# Side-chain swaps in a nanobody against a Congregibacter DUF4174 protein

The target was a DUF4174 domain-containing protein from an unclassified Congregibacter.

Target sequence (possibly a single domain): MKKFLFALLSICVAATVSAQNSDLLTDLHELRWEYRILVVNEPEAPQELIVRLQDNAEALNERRLAWFMISGNELRSNYVGPVANELRNNILLRLDPAVNDVILMGLDGGVKARGDEIDLEALYGTIDAMPMRRSELRK

Starting nanobody (numbered sequentially along the chain, as is the target): QVQLQESGGGLVQPGGSLRLSCAASGSTISNYNLGWYRQAPGKQRELVAAITSSGITGYADSVKGRFTISRDNAKNTVYLQMNSLKPEDTAVYYCTAVDTYTNTDYWGQGTQVTVSS

Backbone model:
Amino acid sequence: MKKFLFALLSICVAATVSAQNSDLLTDLHELRWEYRILVVNEPEAPQELIVRLQDNAEALNERRLAWFMISGNELRSNYVGPVANELRNNILLRLDPAVNDVILMGLDGGVKARGDEIDLEALYGTIDAMPMRRSELRK
Amino acid sequence: QVQLQESGGGLVQPGGSLRLSCAASGSTISNYNLGWYRQAPGKQRELVAAITSSGITGYADSVKGRFTISRDNAKNTVYLQMNSLKPEDTAVYYCTAVDTYTNTDYWGQGTQVTVSS
């Protein structure tokens, strides 16, 4: 509950601040220092992956992870705010289209890990080893 | 590492055309994803067109069918062909290159496009 409230508060604060300019998320850089970002390009079984990510929402939200999945012409995400159509184009700038790719970005927007499929336990381990995550857990 | 310089901007009447060029130096563009952004006075910068290293393109809804992004790796140059220009296309246009391995963005200095009747 309290971690939900912090996540909801962050989203609500971002949403109320975003109302100054635009409600729509247009660029992943807007999420720096608010979210860690997981980008998934063309996963083999996208609907099954979405269900698995949704089933793990509490663990992902507690780590402030926003995931974005490209599958064909579709962009899916756990981001609760409105998303501009142009965000897919921004994400395409960040991908290596020659591979099916999974990219983890830290709070600073830097690439922290890359792979070809998602392993949630490995993802949690990678995030939990990050210096800013360890700082979060001590405070 | 890569340096980008835009050219080809100017004043054009509505319905006209312009071709923007972005010349890269310091590194080849062949492994970069490339984009064109624009920023009008008082507005947020927006991504207008993108082209990946493999040639996949994407466009903002406001320019689809009128603008075409292309790349010429042999000339180390990315282009934006702009047709059927409208006053709302008036902006400074910026070329970008993205190193997808490091998520590092490189930016040009920008070129002004003014569409005025």

All structures and outcomes here were predicted by computation, and none was measured.

## CDR3 and neighbouring loops

Variant 1 changed binder valine 98 to isoleucine. This CDR3 valine lay against target Leu93 and Arg94. The variant ranked worse than the starting design, which remained the template. Isoleucine touched the same residues, so its extra carbon found no new partner and may have crowded a site that valine already filled.

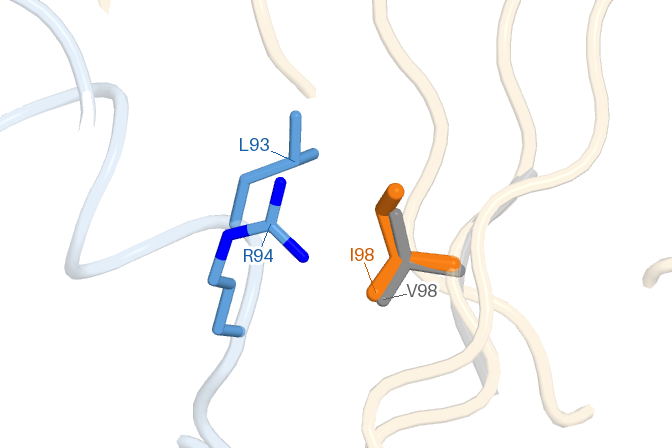
Binder valine 98 to isoleucine beside target Leu93 and Arg94, with the old side chain gray, the new one orange and target residues blue. Throughout, dashed lines are the polar contacts of just the one model drawn; the description keeps to bonds found in a majority of the models.

Variant 2 changed binder tyrosine 101 to isoleucine, also in CDR3. The tyrosine only grazed target Val111 and Arg114. Computed binding went down sharply, and the swap was discarded. The complex could no longer be modelled with confidence, an effect that such faint contacts did not explain.

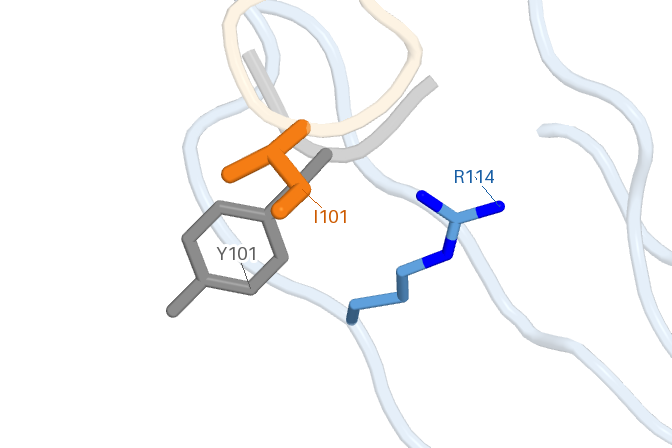
Binder tyrosine 101 to isoleucine, shown with target Arg114.

Variant 3 combined three binder swaps: glycine 35 to serine in CDR1, isoleucine 56 to threonine in CDR2 and aspartate 105 to glutamate in CDR3. Gly35 and Ile56 brushed target Leu93 and Pro97, respectively, while Asp105 formed a salt bridge with target Arg94. The variant ranked far worse, leaving the template unchanged. No reliable binding arrangement emerged. Glutamate keeps the charge, but its longer reach may have misplaced it; the other swaps could also have been responsible.

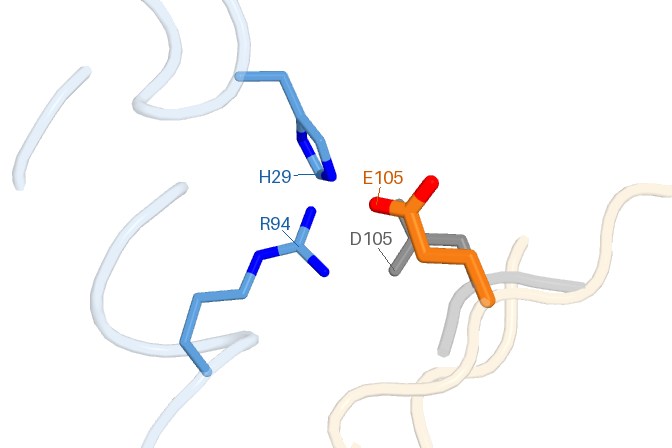
Binder aspartate 105 to glutamate near target His29 and Arg94, with the variant laid onto the earlier design's pose.

In variant 4, the swap was binder threonine 100 to tryptophan. The CDR3 threonine rested on target Arg94 and Leu95, and its backbone hydrogen-bonded to target Arg114. The modelled interface improved, and this variant became the template. Tryptophan kept those contacts and spread onto target Asp96, Pro97 and the surface of Arg114. Binder Ser54 also reached target Pro97, although binder Tyr37 lost its packing with target Leu93. The broad indole ring probably helped by covering surface that threonine could not reach.

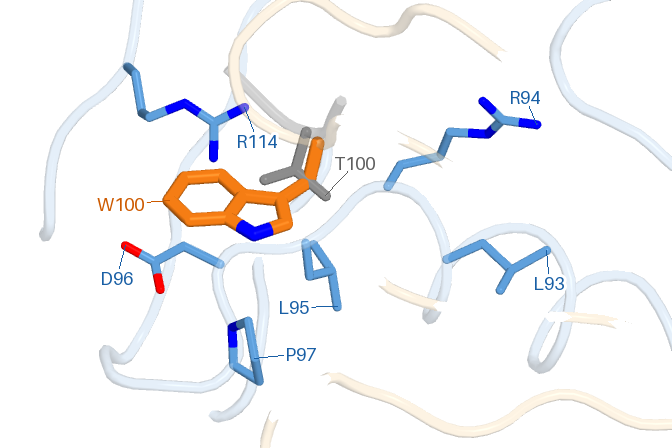
Binder threonine 100 to tryptophan among target Leu93, Arg94, Leu95, Asp96, Pro97 and Arg114.

Variant 5 changed binder serine 53 to isoleucine, isoleucine 56 to tyrosine and aspartate 105 to glutamate. In CDR2, Ser53 lay at the edge of target Pro97 and Ile56 at the edge of target Leu92; Asp105 still paired with target Arg94. Computed binding fell steeply, and none of the swaps was kept. The nanobody's placement became uncertain. Sharing Glu105 with variant 3 cast suspicion on that residue, but added bulk in CDR2 was another possible cause.

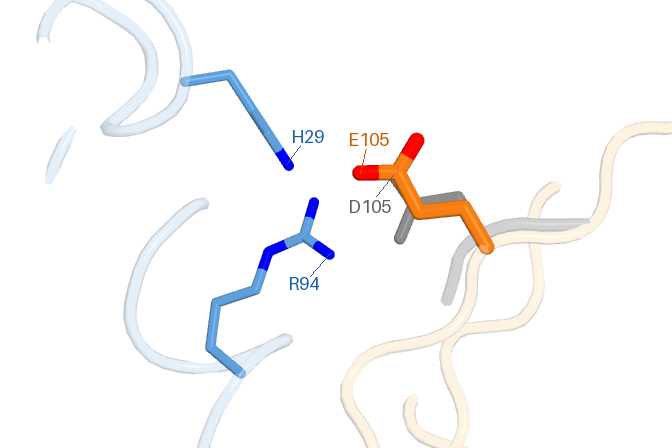
Binder aspartate 105 to glutamate near target His29 and Arg94, with the variant superimposed on the earlier design's pose.

Variant 6 changed binder valine 98 to isoleucine, this time in the Trp100 template, where the valine still contacted target Leu93 and Arg94. It ranked worse and was dropped. Isoleucine again reached nothing new, supporting the inference that this site had little spare room.

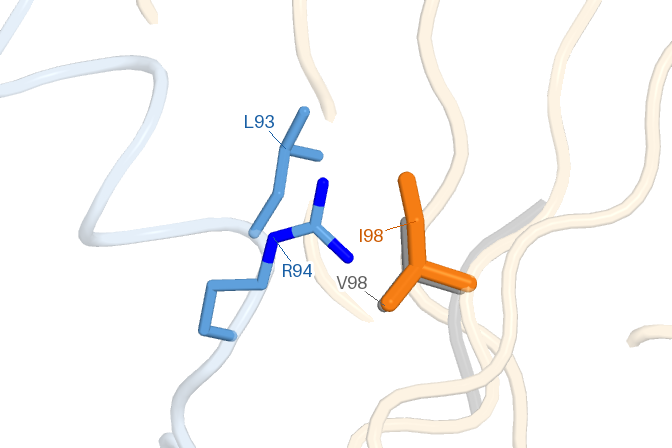
Binder valine 98 to isoleucine against target Leu93 and Arg94.

## CDR2 and CDR3 around target Arg94 and Asp96

Variant 7 changed binder isoleucine 56 to arginine, tryptophan 100 to lysine and asparagine 103 to glutamine. Ile56 skimmed target Leu92, and Trp100 covered target Arg94 through Pro97 and Arg114. Asn103 hydrogen-bonded to target Arg94 and the Gly109 backbone, and lay against target Val111. Computed binding went up, and all three swaps entered the template.

The nanobody shifted position. Binder Arg56 formed a salt bridge with target Asp96, hydrogen-bonded to the target Pro97 backbone and lay along target Leu92 and Leu93. Binder Gln103 bonded to both the side chain and backbone of target Arg94, and pressed against target Gly109 and Gly110. Binder Lys100 made only a glancing contact with target Val111. Elsewhere, binder Thr52 gained a hydrogen bond to target Asp96, and binder Asn33 traded its bonds to the target Leu92 and Leu93 backbone for a bond to that of Arg94. The new polar pairings plausibly outweighed the lost tryptophan packing, although no swap could be credited individually.

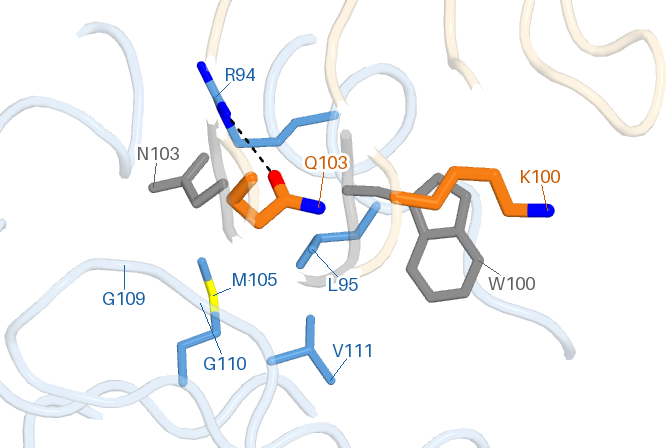
Binder asparagine 103 to glutamine and tryptophan 100 to lysine near target Arg94, Leu95, Met105, Gly109, Gly110 and Val111, with the old binder laid onto the new pose.

Variant 8 changed binder threonine 102 to lysine, at a CDR3 position in light contact with target Gly109 and Gly110. The modelled interface deteriorated, so threonine stayed. Lysine made no closer contact, and binder Gln103 lost its backbone hydrogen bond with target Arg94. The long, charged side chain may have disturbed its neighbour without finding a partner of its own.

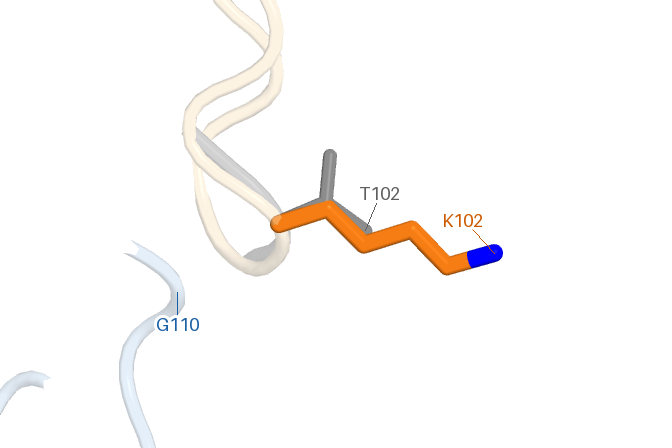
Binder threonine 102 to lysine next to target Gly110.

## The face over target Leu93 and the flanking CDR3

Variant 9 changed binder asparagine 33 to glycine. This CDR1 asparagine hydrogen-bonded to the backbone of target Arg94. The variant ranked better and was adopted as the template. Glycine hardly contacted target Leu93, but the nanobody moved, bringing its framework Leu47 against target Asn89, Asn90 and Leu93. Binder Thr52 and Arg56 gave up some packing on the target's leucines. Removing the side chain probably let the framework settle onto the target helix, which appeared to be worth more than the hydrogen bond.

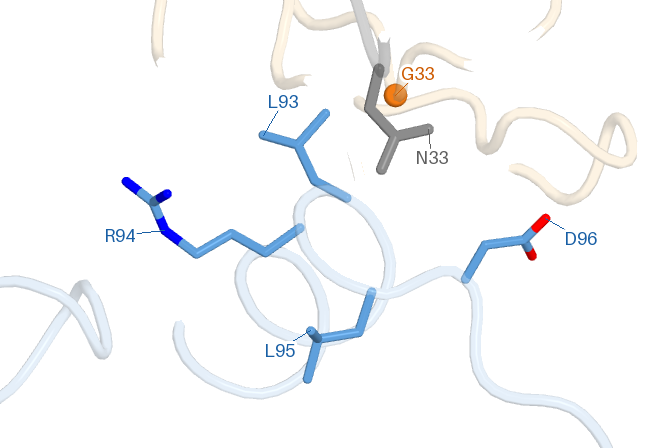
Binder asparagine 33 to glycine facing target Leu93, Arg94, Leu95 and Asp96.

In variant 10, binder lysine 100 to arginine was the only swap. The lysine by then rested on target Leu95. Computed binding was essentially unchanged, and lysine was retained. Arginine sat near the like-charged target Arg114, binder Glu46 approached target Glu86, and binder Gln103 left target Val111. These seemingly unfavorable changes cost little, perhaps because solvent screened the charges.

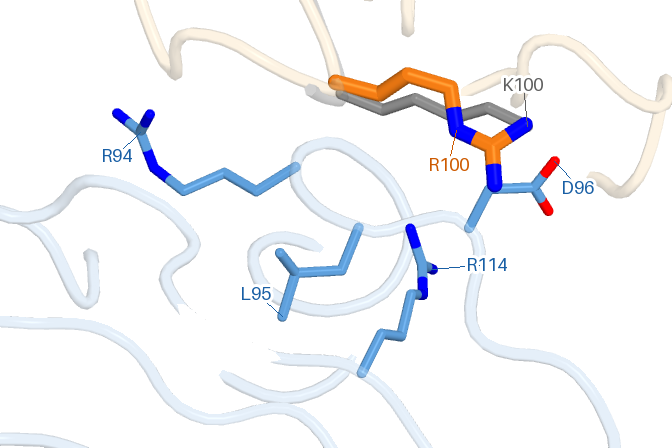
Binder lysine 100 to arginine among target Arg94, Leu95, Asp96 and Arg114.

Variant 11 changed binder leucine 34 to proline, tyrosine 59 to glycine and aspartate 105 to asparagine. Leu34 in CDR1 was marginal to target Leu93, and the backbone of Tyr59 in CDR2 hydrogen-bonded to target Asn89. Asp105 paired with target Arg94 while lying near the like-charged target Asp27. The modelled interface deteriorated severely, and the template stood. No dependable complex was predicted. Proline could have distorted the backbone, glycine could have loosened it, and asparagine removed the charge needed for the salt bridge; these effects could not be separated.

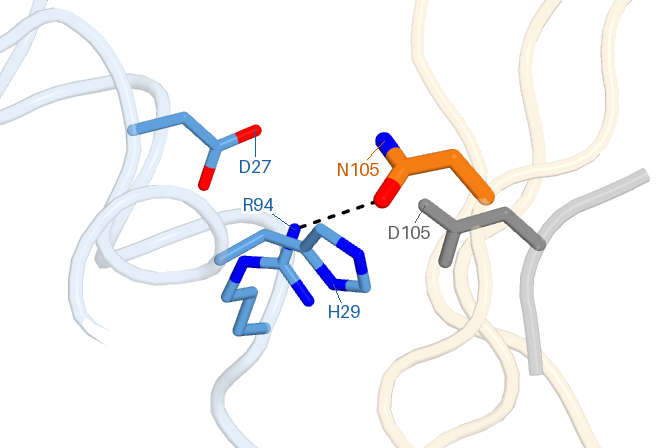
Binder aspartate 105 to asparagine, shown with target Asp27, His29 and Arg94.

Variant 12 changed binder leucine 34 to isoleucine, at the same fringe of target Leu93. It ranked about level with the template and was not carried forward. Isoleucine remained just as peripheral, although binder Gln103 lost packing with target Arg94, Gly110 and Val111. A hydrophobic residue of equal size apparently served as well here.

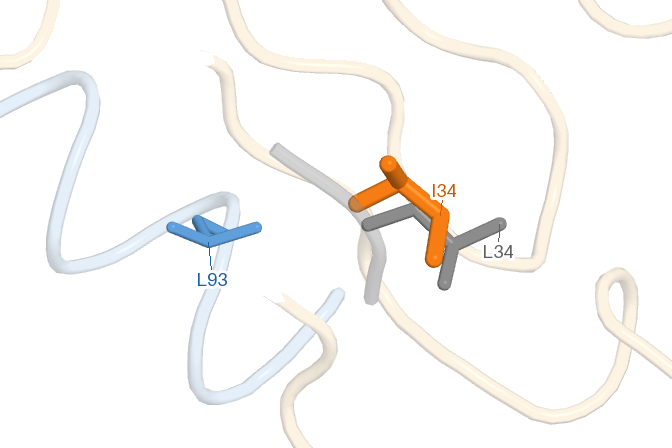
Binder leucine 34 to isoleucine near target Leu93.

Variant 13 changed binder alanine 50 to proline. The CDR2 alanine sat on target Leu93. Computed binding held steady, and the template kept alanine. Proline additionally touched target Asn89 and Leu92, and binder Arg56 regained target Leu92, while binder Gln103 lost target Val111. The compact ring seemed to fit without conferring a net advantage.

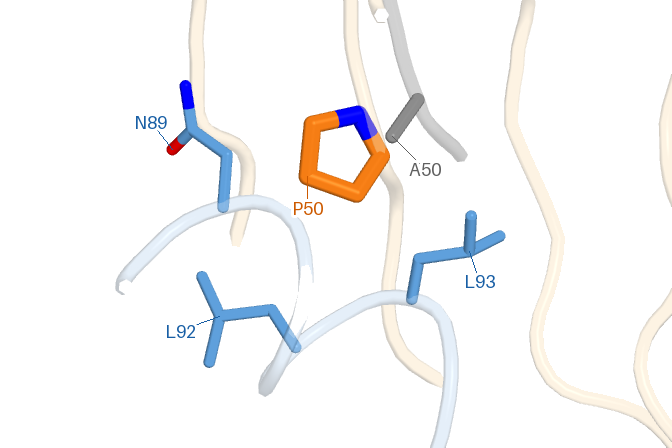
Binder alanine 50 to proline against target Asn89, Leu92 and Leu93.

Variant 14 changed binder glycine 33 to leucine, where glycine had scarcely met target Leu93. The result ranked far worse, so glycine stayed. Leucine did contact target Leu93, but the nanobody shifted and binder Leu47 came away from target Asn89, Asn90 and Leu93. Binder Thr52 and Arg56 recovered some packing, largely reversing the changes seen in variant 9. Like asparagine, leucine probably acted as a wedge that held the framework off the helix.

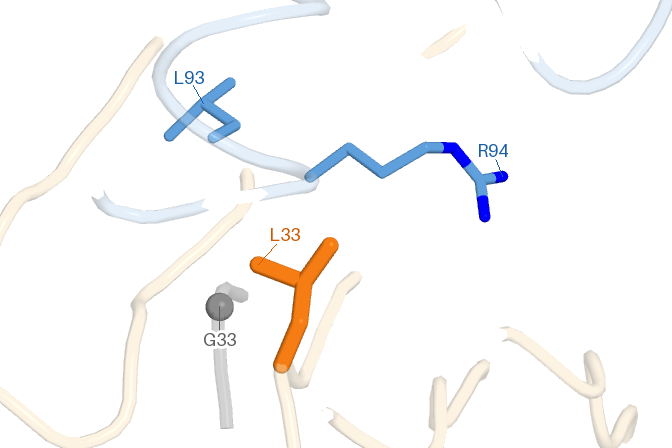
Binder glycine 33 to leucine beside target Leu93 and Arg94.

Variant 15 changed binder alanine 50 to tryptophan, again replacing the methyl group on target Leu93. Computed binding went down, and the swap was rejected. Tryptophan reached target Asn89, Leu92 and Leu93, as proline had. Despite some new contacts elsewhere, binder Tyr59 lost its backbone hydrogen bond to target Asn89, binder Leu47 left target Asn90, and binder Thr52 left target Leu92. The large ring probably displaced its neighbours.

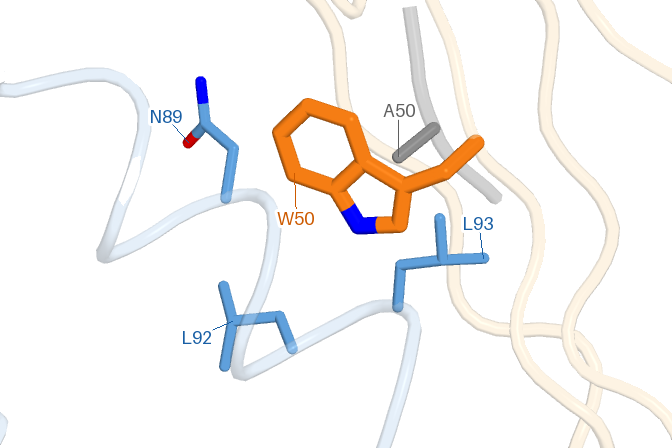
Binder alanine 50 to tryptophan against target Asn89, Leu92 and Leu93.

Variant 16 changed binder arginine 56 to serine, glycine 58 to valine and lysine 100 to serine. Arg56 held target Asp96 and the Pro97 backbone, Gly58 in CDR2 just reached target Asn89, and Lys100 lay on target Leu95. The modelled interface deteriorated greatly, and the template was retained. Binder Ser56 had no lasting target contact, and binder Thr52 lost packing with target Leu92 and Asp96. Binder Val58 met target Asn89 and the binder Ser100 backbone bonded to target Arg114. Losing the salt bridge was a likely cause, though it was not tested alone.

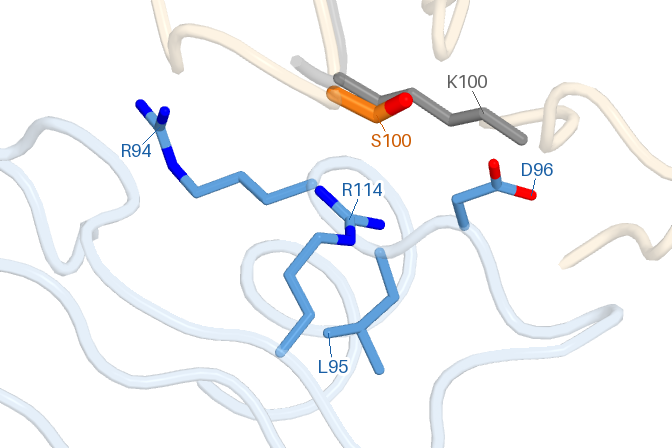
Binder lysine 100 to serine near target Arg94, Leu95, Asp96 and Arg114.

## What the predictions favored at this site

The best design was variant 9, carrying Gly33, Arg56, Lys100 and Gln103. It ranked far better than the starting nanobody, and its interface was predicted with confidence.

Final sequence: QVQLQESGGGLVQPGGSLRLSCAASGSTISNYGLGWYRQAPGKQRELVAAITSSGRTGYADSVKGRFTISRDNAKNTVYLQMNSLKPEDTAVYYCTAVDKYTQTDYWGQGTQVTVSS

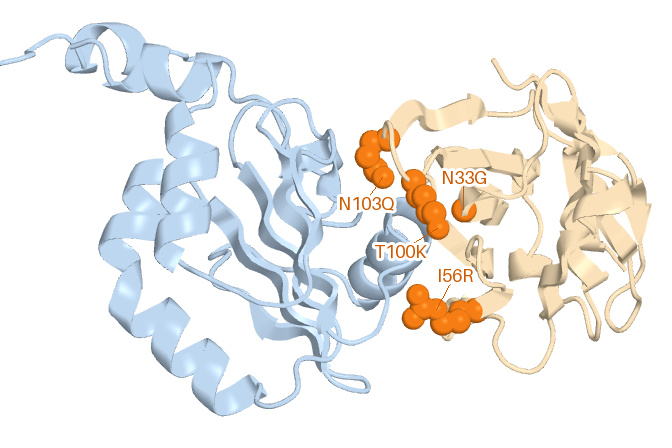
The whole final complex, with the target pale blue, the binder pale orange and side chains that differ from the start as orange spheres.

On the target helix around Leu93, the predictions favored a close, compact hydrophobic face: binder Leu47, Ala50 and Val98, with glycine at binder position 33 leaving room. The binder Tyr59 backbone added a hydrogen bond to target Asn89.

The flanking charges were best met by complementary polar groups. Target Asp96 paired with binder Arg56 and took hydrogen bonds from binder Thr52, Ser53 and Ser54. Target Arg94 paired with binder Asp105 and Gln103, the latter also covering the target's Gly109–Val111 loop. Support for these pairings came from contacts and combined swaps only. Binder position 100 was more permissive: tryptophan helped in the earlier arrangement, and lysine and arginine were comparable in the later one.

The predictions disfavored added bulk on the binder's central face (Leu33, Trp50 or Ile98), as well as binder Ile101 and Lys102. Every variant that replaced Asp105 or Arg56 also ranked far worse, so both salt bridges appeared worth preserving.